The target was 3-hydroxylacyl-ACP dehydratase from an unclassified Wenzhouxiangella.

Target sequence: MTERITDIETRVPHAGAMVLIEEVVSHDDSRITCRAETGRLEDHPLGRKGRLPASALAEYGAQAMAVHGSLLAAEDAPAREGRLVALPELELGIAALEAPAELIIHADRIGGSAMGEVYEFRVLSDDAMLARGRATIMFPSSGTAA

Starting minibinder, 80 residues: NSVTFKNDFFLFYNPDGSPEDIEIEFDNPNPSTEEIVRAIYIMASPPLAPELIKKALGISEEEAEKAIDKEEEEIEELLQ

The two are predicted to dock like this:
């Protein structure tokens, strides 16, 4: 599916400034690509001392994974908070963002585990890798993928 | 041009999924101070990290903030 989707607030259990994903660029049964703007880092809910720490990049990944789960679920299924429960591998290209950026987030579902769904993700800005990793995301209630 | 972490720990959430109730489980039953700070720095939502470090180590918020600064500096040095 390559349709651009912008109604992200209905697909994540966050509101206002904590809805980090702005647009689904494309998705299919196993992968999703999202876009986001950080805005002013001083105003960012995950910002610290005018910077955006590396763990905030993982939250962008987690929200992309949550959106992916929502898109695969039944139309009227309730939003589920996807929680990052394992991060066995993380590669950072930066320690923190120091200026506003547009981010492209890729997440590929590569399997499941007893704890949740396993994804590989990458967060890019201007085609530069800022973070990538392998993560397990847990949804507290069953969805259509159960 | 990058720094890679291989993590030996899992982040657990309370059954209600509240971010303020995040619990971290380590494979090592006696994790070092540095291991605890790094795990929290990597896995916790940034606004929660100082409070979680403060609770985990029994230190002041100022000391927790300095520990986070140190982790960021170490990563920056490795990327240079």

All structures and effects described here were predicted by computation, and none was measured.

## Mutant 1: F10E

F10E was flagged as possibly neutral for predicted affinity. In the binder's second strand, F10 had rested against target A86 and M115, whereas glutamate only grazed target V85 and A86. The ring's packing therefore seemed dispensable. The starting design remained the parent, the best design so far.

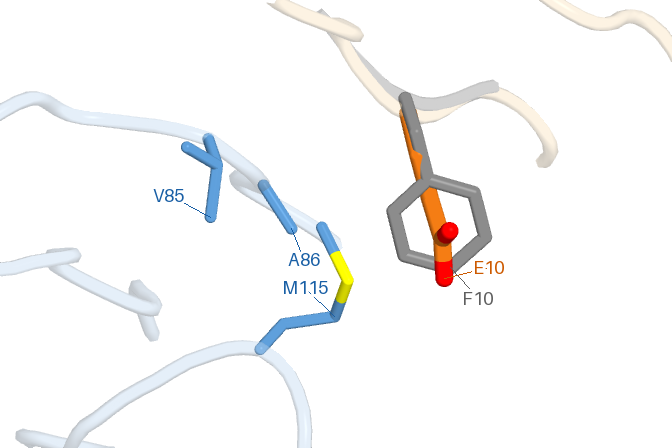
F10E beside target V85, A86 and M115, with the old side chain in gray, the new one in orange and target residues in blue. In every panel, a dashed line is a polar contact in that particular model; only those that persist from model to model count as bonds in the text.

## Mutant 2: Y13S+P47A

The Y13S+P47A mutant was predicted to keep about the parent's affinity. Serine gave up the faint contact of binder loop residue Y13 with target L84. In the second helix, P47 had lain against target L46, while alanine merely brushed target P45. Neither lost contact appeared essential, and the parent was retained.

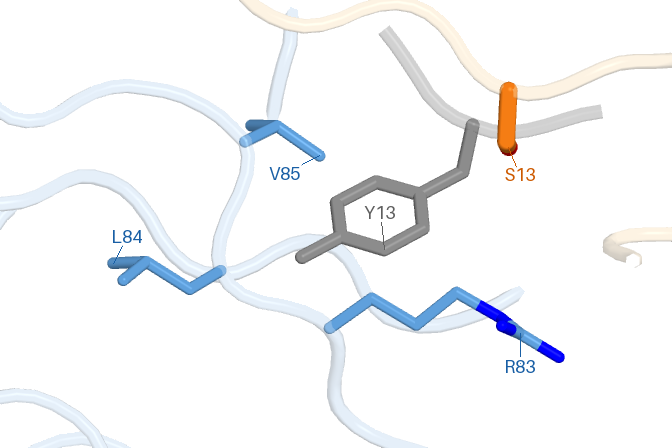
Y13S with target R83, L84 and V85.

## Mutant 3: I42L

The I42L mutant was a stronger predicted binder than the parent and replaced it. At this position in the first helix, both residues made only glancing contact with target S55, L87 and L90. The contacts did not explain the gain, although leucine's greater preference for helices may have contributed.

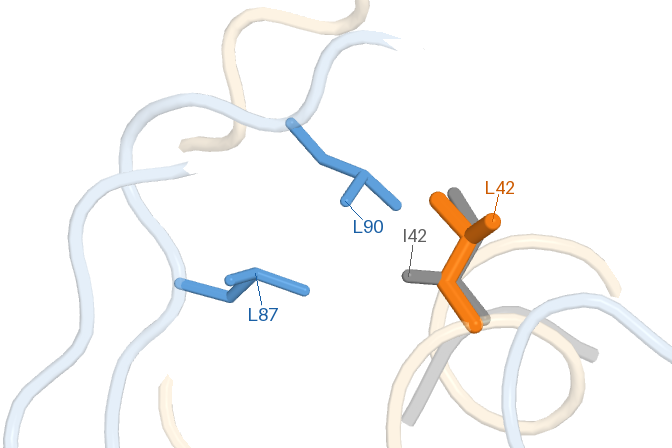
I42L near target L87 and L90.

## Mutant 4: F5M+L11Y

When modeled, F5M+L11Y appeared to impair binding, and it was dropped. In the first strand, methionine kept the backbone hydrogen bond to target L90 but lost the packing of F5 against target L92. In the second, tyrosine lost the backbone hydrogen bond that L11 had made with target V85. Either change could have loosened the pairing of binder and target strands.

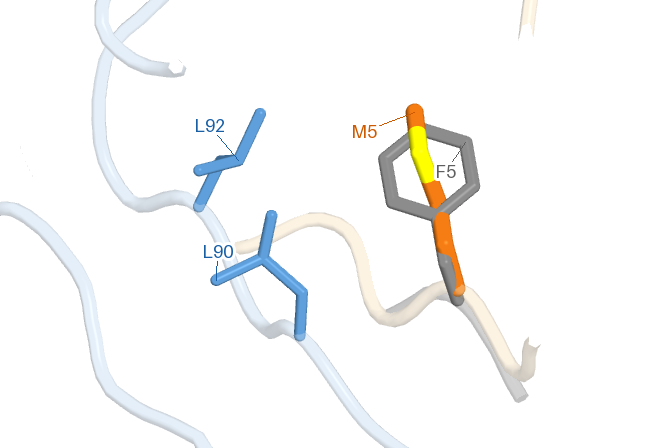
F5M with target L90 and L92.

## Mutant 5: D16W

Given D16W, the binder was expected to bind much as before. The loop aspartate had scarcely reached target R83; tryptophan settled against target Q63, and binder F12 gained packing with target V85. The added contacts brought no evident benefit, and the substitution was not kept.

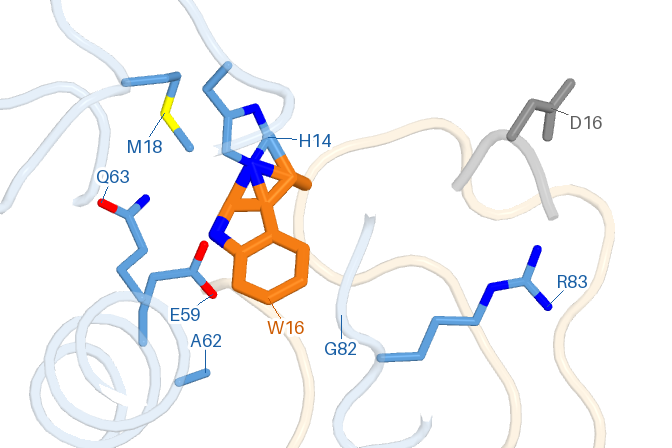
D16W, with the old binder laid onto the new pose, among target residues including E59, Q63 and R83.

## Mutant 6: A44L

The computed verdict on A44L was essentially unchanged binding, so the parent stood. This loop position lost its backbone hydrogen bond to target S55, binder P46 left target S55 and A56, and binder E72 lost its salt bridge to target R51. New hydrogen bonds from binder Y13 and G17 to target L84 and R83, respectively, may have compensated.

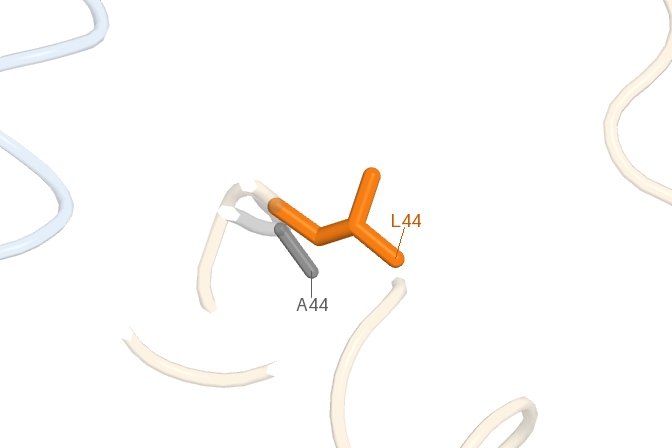
A44L, with no target residue close enough to be drawn.

## Mutant 7: I75R

I75R was flagged for a possible large loss of predicted affinity and was rejected. In the third helix, I75 had nestled against target L92 and A95. The mutant could not be placed reliably on the target, so its contacts were unknown. A long, charged side chain was presumably ill suited to this nonpolar patch.

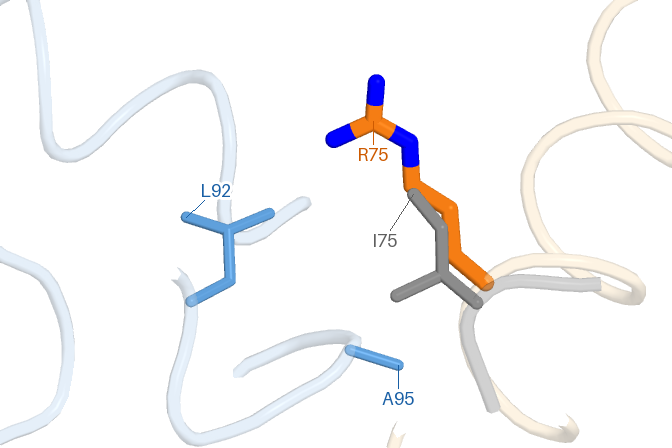
I75R with target L92 and A95.

## Mutant 8: F10L

The F10L mutant was expected to retain the parent's affinity and was not adopted. Leucine preserved the second strand's packing against target A86 but gave up target M115. As with glutamate, removing the aromatic ring seemed to cost little.

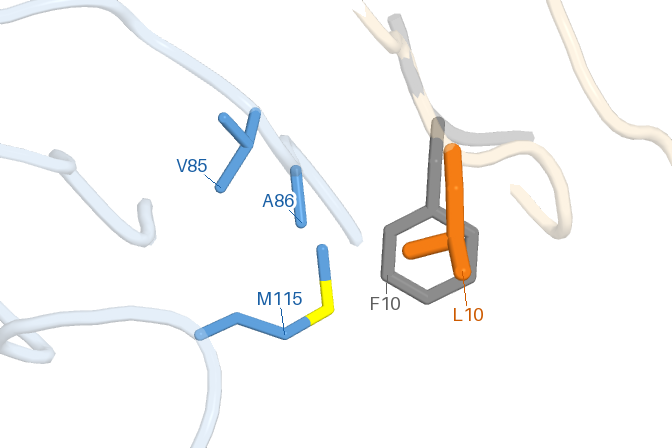
F10L beside target V85, A86 and M115.

## Mutant 9: Y13I

The Y13I mutant was about level with the parent in predicted binding and was set aside. In this parent, loop residue Y13 leaned on target R83, and isoleucine did likewise. Arginine's methylene chain can meet either kind of side chain, which may explain the tolerance.

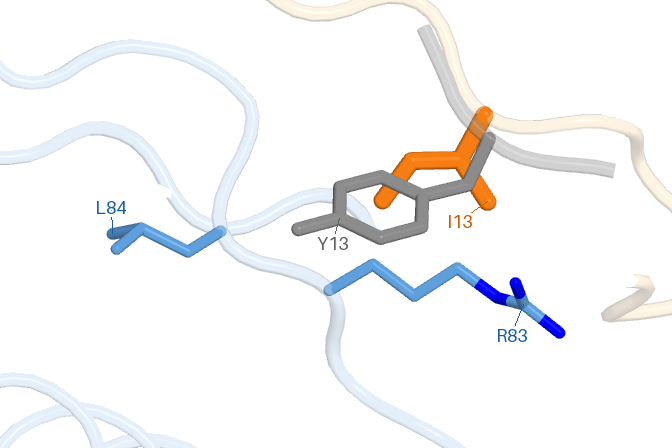
Y13I near target R83 and L84.

## Mutant 10: I22F+L42I

Modeling of I22F+L42I suggested impaired binding, and the parent was kept. Binder loop position 22 had no stable target contact with either residue. The restored I42 packed against target L90, which leucine had only skimmed, while binder P46 lost target S55. Undoing the favorable I42L was the likely cause, though an effect of I22F could not be excluded.

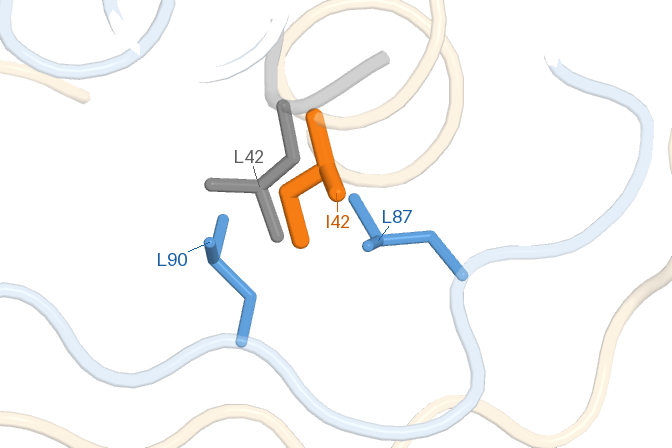
L42I near target L87 and L90.

## Mutant 11: F5T+L79M

With F5T+L79M, the binder was predicted to bind far worse, and the pair was discarded. Threonine held the backbone hydrogen bond to target L90 but lost the ring's contact with target L92. Near the end of the third helix, M79 kept leucine's contacts with target G93, I94 and A95 and added L92. The binder also shifted on the target, and this mutant alone could not apportion the loss.

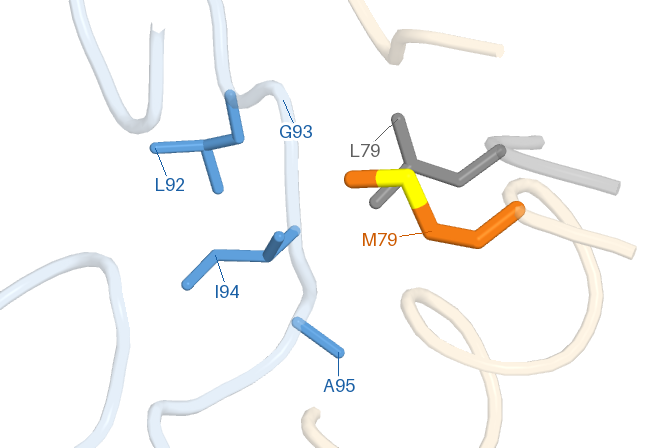
L79M with target L92, G93, I94 and A95.

## Mutant 12: F10W+I75S

The verdict on F10W+I75S was greatly reduced predicted binding, which left the parent in place. F10 had contacted target A86 and M115, and I75 target L92 and A95, but no trustworthy arrangement emerged for the mutant. The resemblance to I75R suggested a need for a hydrophobic residue at binder position 75, although tryptophan's bulk might also have mattered.

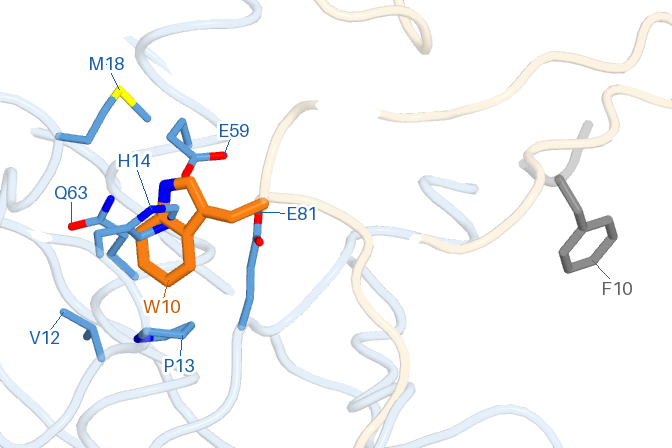
F10W, with the mutant laid onto the parent's pose, and target residues including H14, M18, E59 and Q63.

## Mutant 13: F5T

F5T alone was flagged for a possible steep fall in predicted affinity and was rejected. Threonine kept the backbone bond to target L90 and packed against that residue instead of L92. Binder N7 lost its hydrogen bond to target L87, while binder F9 gained one. This substitution thus sufficed for a large loss without L79M, probably because a small polar group could not replace the ring against target L92.

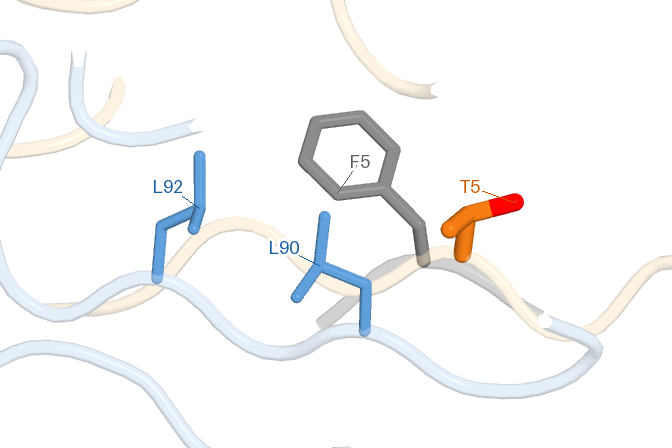
F5T with target L90 and L92.

## Mutant 14: F10P

The F10P mutant was predicted to lose much of the parent's affinity and was not kept. Packing against target A86 and M115 gave way to marginal contact with target V85 and M115. Glutamate had shed the same packing harmlessly, so the likelier cause lay in the backbone: proline lacks an amide hydrogen and tends to distort strands.

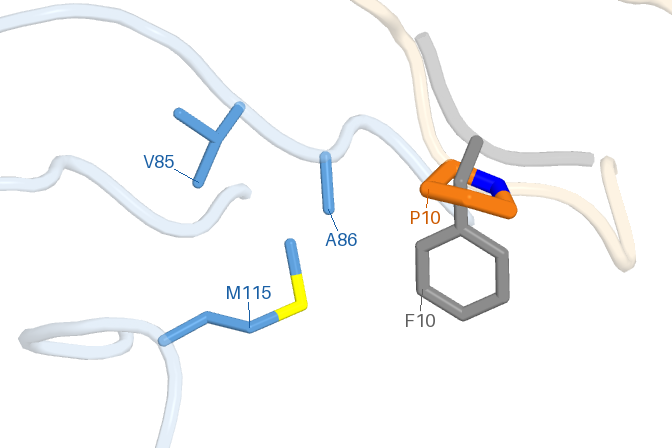
F10P beside target V85, A86 and M115.

## Mutant 15: K6N+F10I

The K6N+F10I mutant was a stronger predicted binder and became the parent, with I42L retained. In the first strand, asparagine, like the lysine it replaced, only lightly touched target P88 and E89. Isoleucine kept target M115 but released A86. Its branched side chain generally suits strands, but the contacts offered no clear explanation, and neither substitution was tested alone.

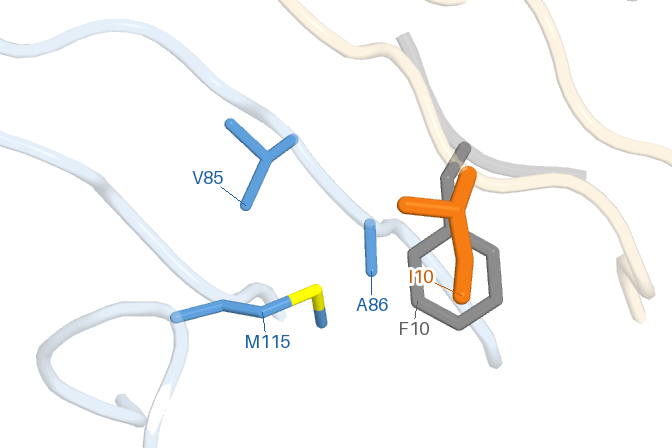
F10I beside target V85, A86 and M115.

## Mutant 16: F9A

In the model, F9A appeared to enhance binding, and it was carried forward. Both loop residues hardly touched target V85 and A86. Elsewhere, binder N6 gained a hydrogen bond to the backbone of target P88, and binder Y13 and Y41 gained packing with target L84 and P53, respectively, while binder N7 and M43 lost some packing. Removing a little-used ring may have let the interface settle differently.

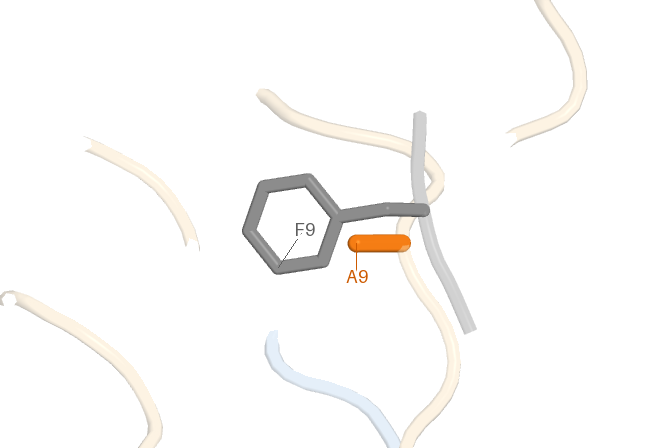
F9A, with no target residue near enough to be shown.

## Mutant 17: S2N

Given S2N, the binder was expected to bind about as well as the parent, which was retained. In the N-terminal loop, asparagine reproduced serine's hydrogen bond and packing with target E91 and also reached target L92. Loss of the bonds from binder N6 to target P88 and from binder E72 to target R51 may have offset that addition.

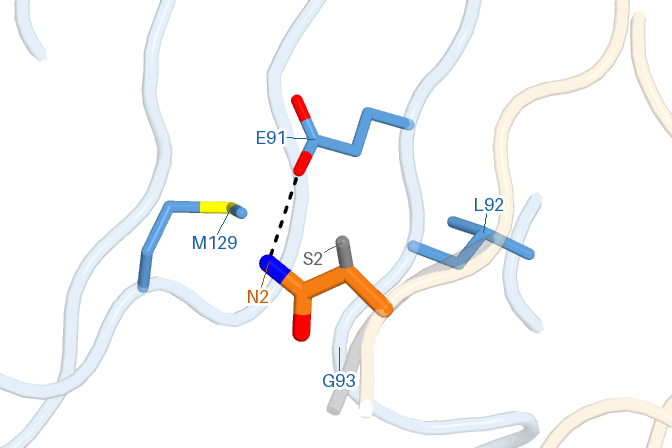
S2N with target E91, L92, G93 and M129.

## What the target favored

The best design carried K6N+F9A+F10I+I42L. It was predicted to bind far better than the starting design, with a confidently modeled interface.

Final sequence: NSVTFNNDAILFYNPDGSPEDIEIEFDNPNPSTEEIVRAIYLMASPPLAPELIKKALGISEEEAEKAIDKEEEEIEELLQ

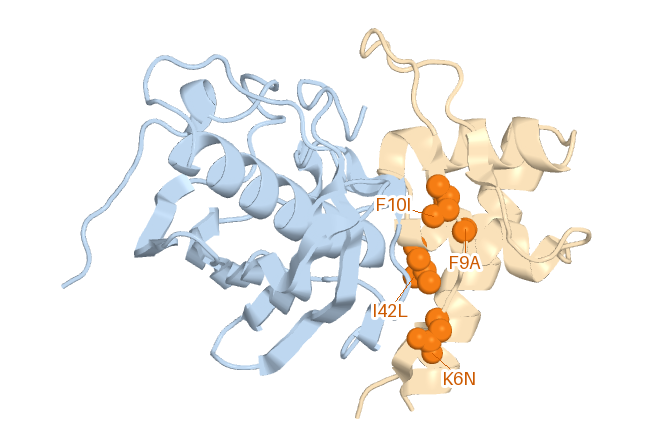
The final complex, with the target in pale blue, the binder in pale orange and side chains that differ from the start as orange spheres.

The predictions favored a binder that paired its backbone with the target stretch from V85 to L92, through binder V3, F5, N7 and L11, and covered the adjoining nonpolar surface. The clearest preferences were for phenylalanine at binder position 5, against target L92, and a hydrophobic residue such as isoleucine at 75, against target L92 and A95. Binder M43, P46 and L79 extended this packing. Acidic binder residues E65, D69, E72 and E76 formed salt bridges with the target's R48, K49 and R51 cluster, although no substitution tested their importance.

At lightly engaged binder positions, the predictions favored leucine at 42, alanine at 9, and asparagine at 6 together with isoleucine at 10, while extra packing at 2 or 16 brought no advantage. They argued against threonine at 5, proline at 10 in the second strand, and arginine, or probably other polar residues, at 75.